# Designing a minibinder for bovine lymphotoxin-alpha

How can a helical protein cover a sheet of aromatic and aliphatic side chains while satisfying the polar groups among and around them? This site on the THD domain of bovine lymphotoxin-alpha poses that problem to an 87-residue minibinder, which faces it with helices 1 and 4.

Target sequence: PAAHLVGDPSTQDSLRWRANTDRAFLRHGFSLSNNSLLVPTSGLYFVYSQVVFSGRGCFPRATPTPLYLAHEVQLFSPQYPFHVPLLSAQKSVCPGPQGPWVRSVYQGAVFLLTRGDQLSTHTDGISHLLLSPSSVFFGAFAL

Starting binder: GVEPEHLFEILELILIIFESTLDKEGGLDEFLIQTVKAIREFLGKPADEVTPKEVIERFESVLKNYPASEGYQEMLRQMIFAMEFLQ

Here is the predicted structure of the unmutated complex.
């Protein structure tokens, strides 16, 4: 089983994942539902995600405090009533003066997953996502 | 052992990850260029002639021979770790 999703540039107030492009796919039973990957078989998976954030600059009136950016991959198992963070990263930008900026966050690791588990993401800083179709991605593959 | 078709499917996915990252760098990052080149060379061979051990050795060579940011080095180390599960 394997899945590779890319961010949908047509949605600016949320990060929606797509499988319907040249550089995205769902294979061997992975499905995308409710913006989540549904794990088709139990086993070890490499799980990964990358987001890219950008901004026009840091200005004293517009950015008087740090801008906190975050991206997290979460697990929801049907047997538990809550999401569990698997991968989590945070960046801060500003308030120091600077021009246009770009920050990338890549995360990946191996996890034991059960059939029926759901993988999803949570992002703080949606308005700063640089949604190049190939550089914002979320996926998993069985080992 | 891993089925040859399964290894190739993983290599194709890894290729997409590194190609996407190289595109973000404008095609100019030598570490990413060499990583992408290595993966393409494996995918150009018959599937039954490629093993996870050979992939690991080649990725380790790229890590040793081409400087890269800590993040890109970690990306490739994670792929090596994944390959170790396939041996």
């Amino acid at each position: 089983p394997a899945a590779h999703l890319v961010g949908d540039p047509s949605t600016q107030d949320s990060l929606r994942w797509r499988a319907n492009t040249d550089r995205a796919f769902l294979r061997h039973g992975f499905s995308l539902s409710n913006n989540s990957l549904l794990v088709p078989t139990s086993g070890l998976y490499f799980v990964y995600s990358q987001v890219v954030f950008s901004g026009r600059g840091c200005f004293p009136r517009a950015t008087p405090t740090p801008l906190y950016l975050a991206h997290e991959v979460q697990l929801f198992s049907p047997q538990y009533p809550f999401h569990v963070p698997l991968l989590s990263a945070q960046k801060s930008v500003c308030p120091g003066p600077q021009g246009p900026w770009v920050r990338s966050v890549y995360q990946g690791a191996v996890f034991l997953l059960t059939r029926g588990d759901q993988l999803s993401t949570h992002t703080d800083g949606i308005s700063h996502l640089l949604l190049s179709p190939s550089s914002v991605f979320f996926g998993a593959f069985a080992l | 052992g891993v089925e040859p078709e399964h290894l190739f499917e993983i290599l194709e996915l890894i290729l997409i990850i590194f190609e996407s990252t190289l595109d973000k760098e404008g095609g100019l990052d030598e570490f990413l260029i060499q990583t992408v080149k290595a993966i393409r060379e494996f995918l150009g061979k018959p599937a039954d002639e490629v093993t996870p051990k050979e992939v690991i050795e080649r990725f380790e060579s790229v890590l040793k021979n081409y400087p890269a940011s800590e993040g890109y080095q970690e990306m490739l180390r994670q792929m090596i770790f994944a390959m170790e599960f396939l041996q």

All structures and outcomes here are computed rather than measured, so real binding may differ. Every mutation is in the binder, and each mutant is compared with its parent, the best design so far.

## Mutant 1

What does Leu13Thr + Thr21Pro + Phe59Trp do?

Predicted binding is essentially unchanged, so the parent stays. On helix 1, the smaller Thr13 keeps leucine's contacts with target Phe25 and Phe141 but loses Tyr48. Pro21 gives up only marginal contacts, and position 59, on helix 3, has no lasting contact either way.

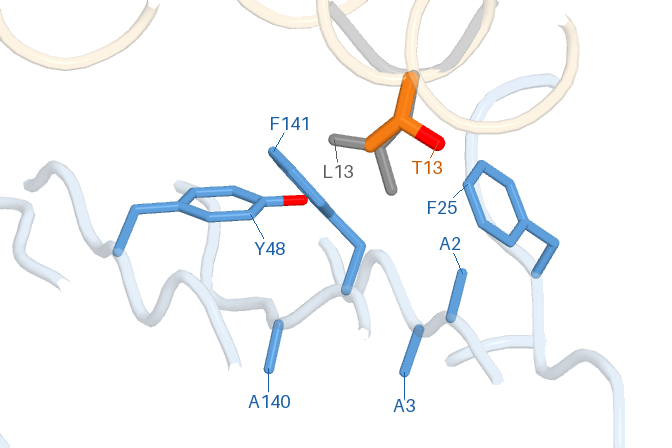
Leu13Thr near target Phe25, Tyr48 and Phe141, with the old side chain gray, the new one orange and target residues blue. Each close-up shows one of several predicted models, with close polar atoms joined by dashes; the description keeps to bonds found in a majority of the models.

## Mutant 2

How does Leu13Tyr + Asp23Phe + Met75Leu fare?

It is predicted to be tolerated, without displacing the parent. Tyr13 trades target Tyr48 for Ala2 and Arg27. Phe23 rests against target Ser134 but cannot retain aspartate's salt bridge to Arg23, and binder Glu12 loses its bridge to target Arg27. Leu75, on helix 4, still meets target Tyr106. New packing may offset the lost charge pairing.

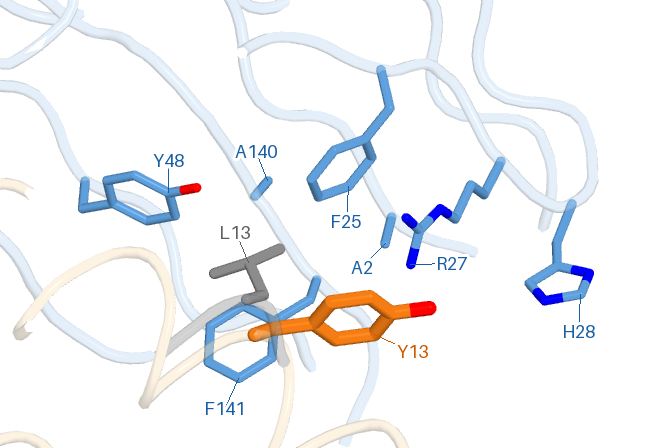
Leu13Tyr among target Ala2, Phe25, Arg27 and Phe141.

## Mutant 3

What follows from Ser20Gln + Lys24Tyr + Gln78His?

Predicted binding holds level, and the parent remains. Gln20 hydrogen-bonds to target His4 and the Pro133 backbone instead of the Ser134 backbone. Tyr24 exchanges a hydrogen bond to target Ser104 for packing against Val52 and Ser134. On helix 4, His78 preserves glutamine's hydrogen bonds to target Tyr106 and the Gly108 backbone, suggesting it can fill the same role.

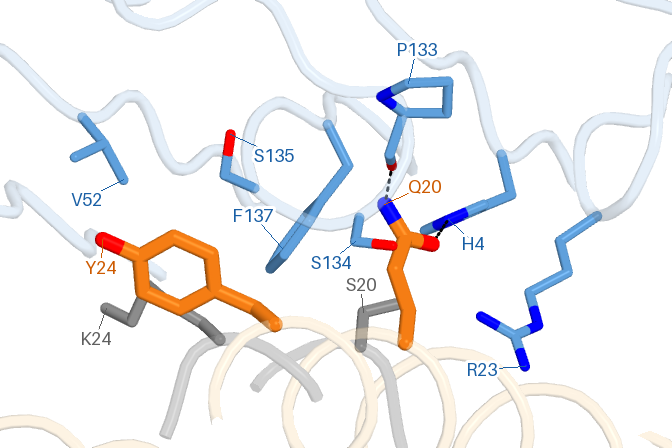
Ser20Gln + Lys24Tyr beside target His4, Val52, Pro133 and Ser134.

## Mutant 4

How does Thr21Val + Gln78Ser + Ala82Trp compare?

It is a far poorer predicted binder and is dropped. It cannot be placed reliably on the target, so contacts offer no explanation. Ser78 may be too short for glutamine's hydrogen bonds, or Trp82 too bulky for the space beside target Phe46, Phe141 and Leu143.

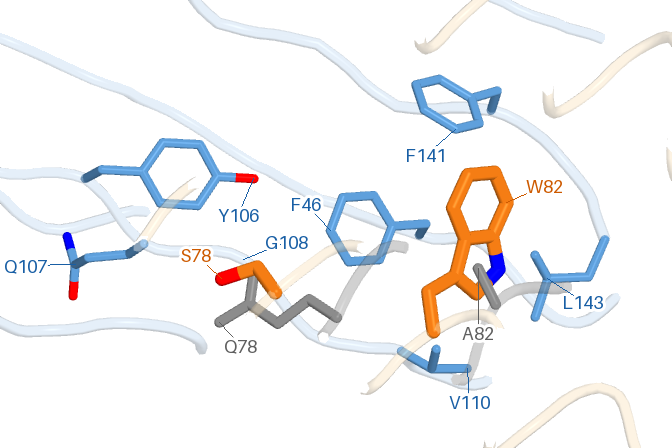
Gln78Ser + Ala82Trp with target Phe46, Tyr106, Gly108 and Phe141.

## Mutant 5

What is the effect of Ile14Phe + Thr21Leu + Gln78Asn?

Predicted binding is much weaker, and the parent stands. Phe14 and Leu21 make fuller contact with target Phe141 and Phe137, respectively. However, the shorter Asn78 loses the hydrogen bond to target Tyr106, though it still bonds to Gly108. That loss may matter, but binder Glu9 also lets go of target His28, and no cause is isolated.

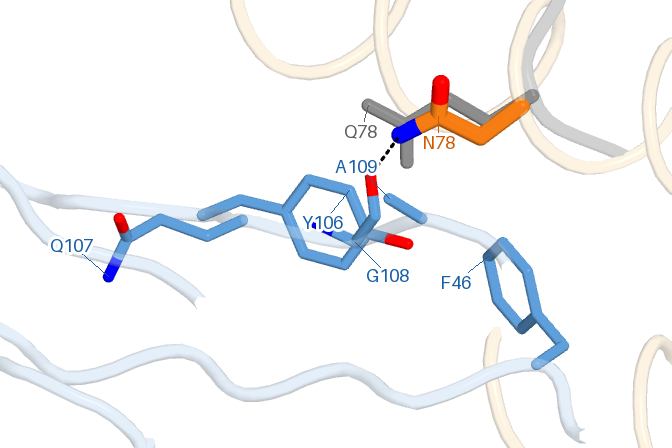
Gln78Asn near target Phe46, Tyr106 and Gly108.

## Mutant 6

What happens with Lys24Leu + Ala82Val?

The pair is predicted to improve binding, and this mutant becomes the parent. Leu24 gives up lysine's hydrogen bond to target Ser104 and gains nonpolar contact with Val52. Val82 settles against target Phe46, Phe141 and Leu143, which alanine only grazes. Both plausibly bury more hydrophobic surface, though their contributions cannot be separated.

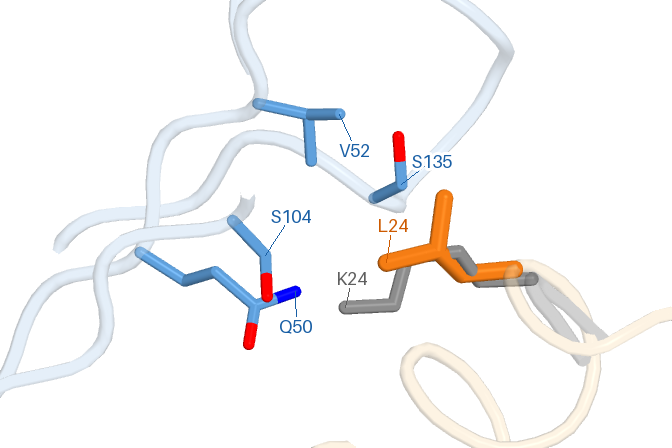
Lys24Leu beside target Val52, Ser104 and Ser135.

## Mutant 7

Does His6Ile + Leu13Ile + Gln78Leu change predicted binding?

Predicted binding is weaker, so these mutations are discarded. Ile6 loses histidine's hydrogen bond to the target Ala142 backbone, while Ile13 still meets target Phe25 and Phe141. Leu78 retains glutamine's packing but cannot hydrogen-bond to target Tyr106 or Gly108. Nonpolar replacements probably leave some of these polar groups unsatisfied.

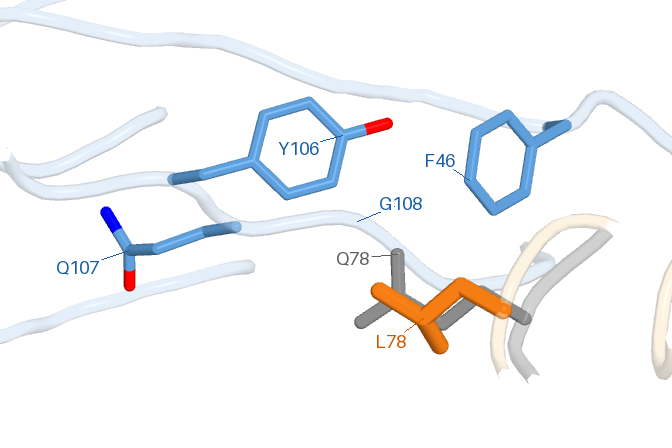
Gln78Leu with target Phe46, Tyr106 and Gly108.

## Mutant 8

Where does Ser20Ala + Gly44Asp + Phe85Ile stand?

It is a slightly better predicted binder and takes over as parent. Ala20 keeps contact with target Phe137 but loses the hydrogen bond to Ser134. Ile85 lies against target Val110 and Leu143, where phenylalanine meets Leu44 and Leu143. Asp44, on helix 2, makes no stable target contact. The small gain has no obvious source.

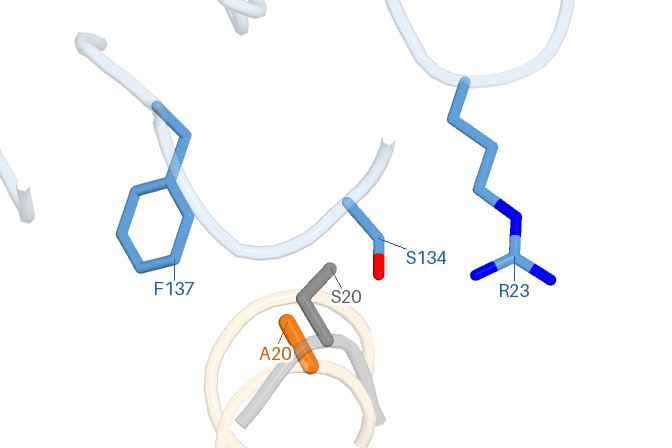
Ser20Ala near target Arg23, Ser134 and Phe137.

## Mutant 9

What does Ala20Ile + Thr21Val bring?

The combination is predicted to impair binding and is not kept. Neither residue finds a new partner: Ile20 still touches target Phe137, and Val21 only brushes target Gln50. Binder His6, Ile16 and Leu24 lose interactions with target Ala142, His4 and Val52, respectively, perhaps because helix 1 sits differently.

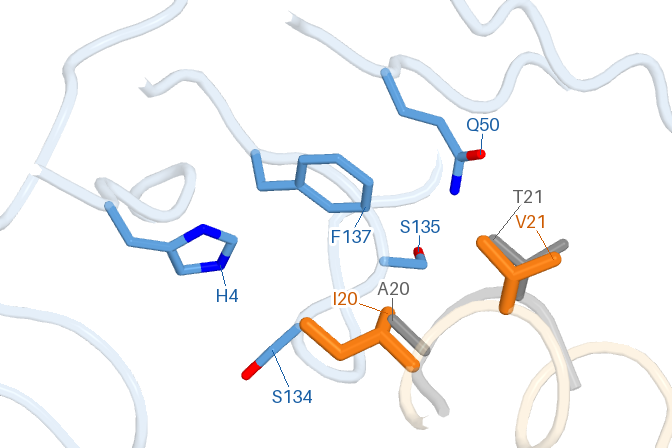
Ala20Ile + Thr21Val beside target His4, Gln50 and Phe137.

## Mutant 10

How does Leu24Met + Leu86Ile turn out?

Predicted binding is about the same, leaving the parent in place. Flexible Met24 contacts target Gln50 and Ser135 instead of Val52, while Ile86 keeps leucine's contact with target Leu143. Both positions appear to accept a similar nonpolar side chain.

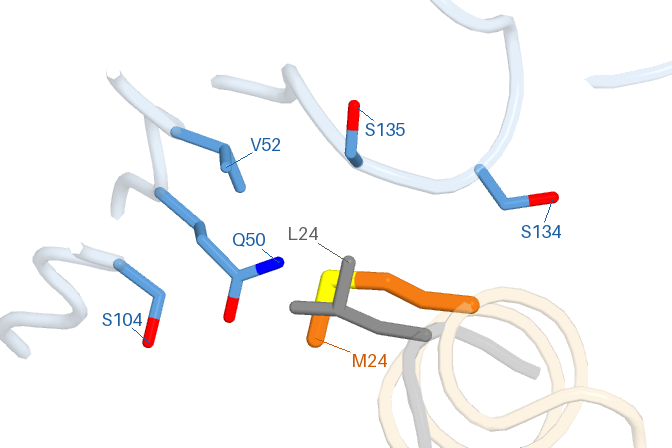
Leu24Met among target Gln50, Val52 and Ser135.

## Mutant 11

What comes of Ala20Phe + Thr21Gln?

These mutations are predicted to be tolerated but are not carried forward. Phe20 extends beyond target Phe137 to His4, Val6, Arg23 and Ser134, and Gln21 hydrogen-bonds to target Gln50. Losses elsewhere may cancel these gains: binder His6 no longer bonds to target Ala142, and Leu24 leaves target Val52.

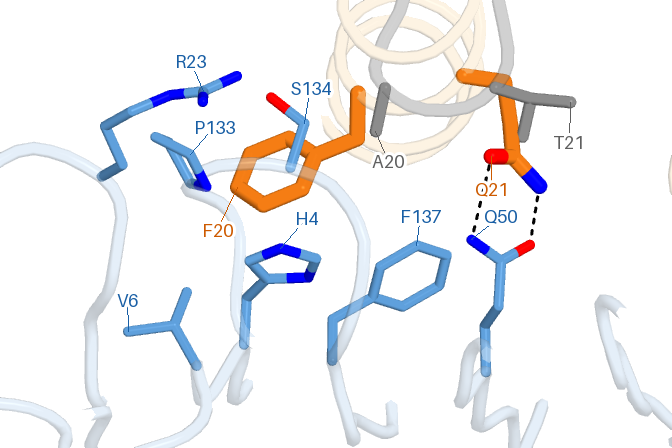
Ala20Phe + Thr21Gln with target His4, Val6, Gln50 and Phe137.

## Mutant 12

How does Leu13Thr + Ala20Ser perform?

Predicted binding is stronger, making this mutant the parent. Both residues keep their partners, target Phe25 and Phe141 for Thr13 and target Phe137 for Ser20. Elsewhere, binder Glu19 gains a salt bridge to target Arg23, and Val82 gains contact with target Phe141. The benefit may be indirect and depend on context, since mutant 1 also carries Thr13 without an overall gain.

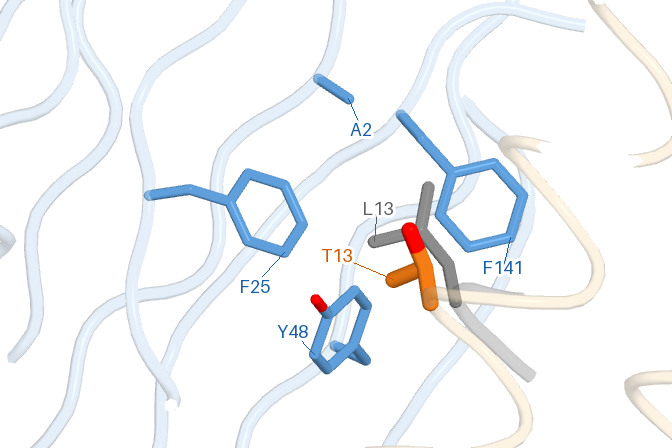
Leu13Thr near target Ala2, Phe25, Tyr48 and Phe141.

## Mutant 13

What results from Glu19Tyr + Ser20Trp?

The pair is predicted to be damaging, so the parent is retained. Uncharged Tyr19 forfeits the salt bridge to target Arg23, and Trp20 contacts target Arg23 and Ser134 instead of Phe137. Binder Glu12 loses its bridge to target Arg27, while Thr13 and Ile16 leave target Phe25, suggesting a wider disturbance along helix 1.

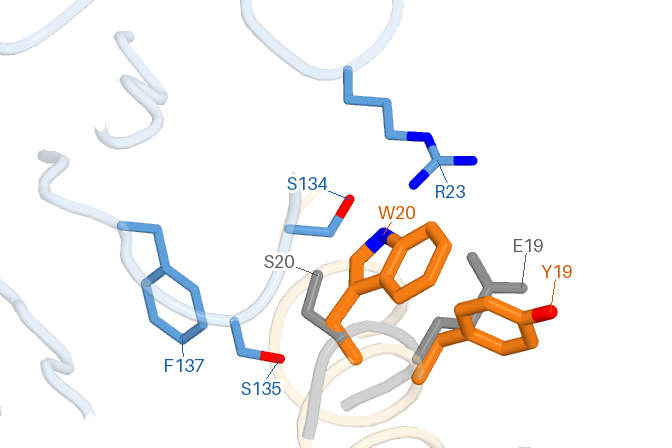
Glu19Tyr + Ser20Trp beside target Arg23, Ser134 and Phe137.

## Mutant 14

What difference does Ser20Ala + Thr21Asn + Glu54Asp make?

Predicted binding hardly moves, and the parent stays. Ala20 touches target Ser134 as well as Phe137, and Asn21 gains a hydrogen bond to target Gln50. Binder Asp23 loses its salt bridge to target Arg23, possibly evening the balance. Position 54, on helix 3, remains without a regular target partner.

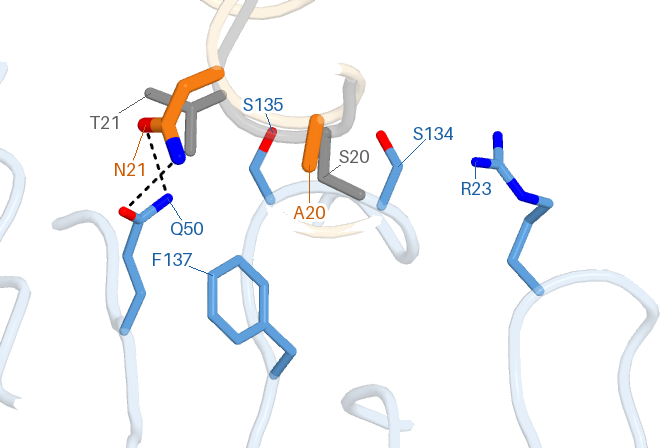
Ser20Ala + Thr21Asn with target Arg23, Gln50, Ser134 and Phe137.

## What the target favors

The best design overall is mutant 12, a far better predicted binder than the start, with a confidently modelled interface. It carries Leu13Thr + Lys24Leu + Gly44Asp + Ala82Val + Phe85Ile.

Final binder: GVEPEHLFEILETILIIFESTLDLEGGLDEFLIQTVKAIREFLDKPADEVTPKEVIERFESVLKNYPASEGYQEMLRQMIFVMEILQ

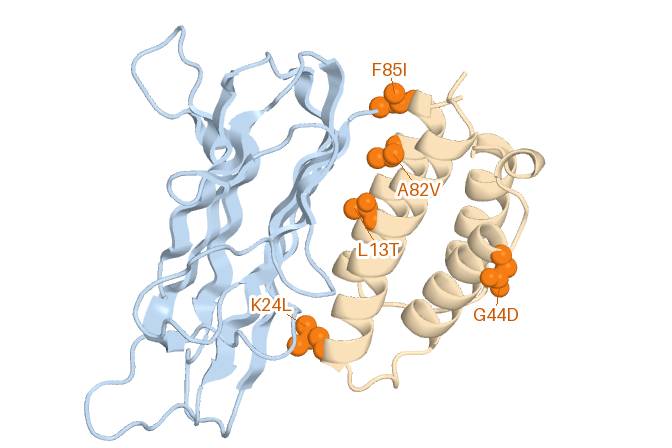
The final complex, with the target pale blue, the binder pale orange and side chains that differ from the start as orange spheres.

The predictions favor moderately sized nonpolar side chains over the target's hydrophobic strands. Binder Ile10, Ile16, Ile17, Met79 and Val82 cover target Phe25, Phe46, Tyr48, Phe137 and Phe141. Binder Leu24 reaches target Val52, while Ile85 and Leu86 cover target Leu143. Threonine suffices at position 13.

They also favor polar partners: glutamine, or perhaps histidine, at 78 for target Tyr106 and Gly108, histidine at 6 for the target Ala142 backbone, and acidic residues at 12, 19 and 23 for target Arg27 and Arg23. Serine or alanine suits position 20, though glutamine and phenylalanine appear tolerated.

The predictions disfavor combinations that put serine, asparagine or leucine at 78, tryptophan at 82, or isoleucine or tryptophan at 20. None of these is tested alone, so the most consistent warning is against losing the hydrogen bonds at position 78.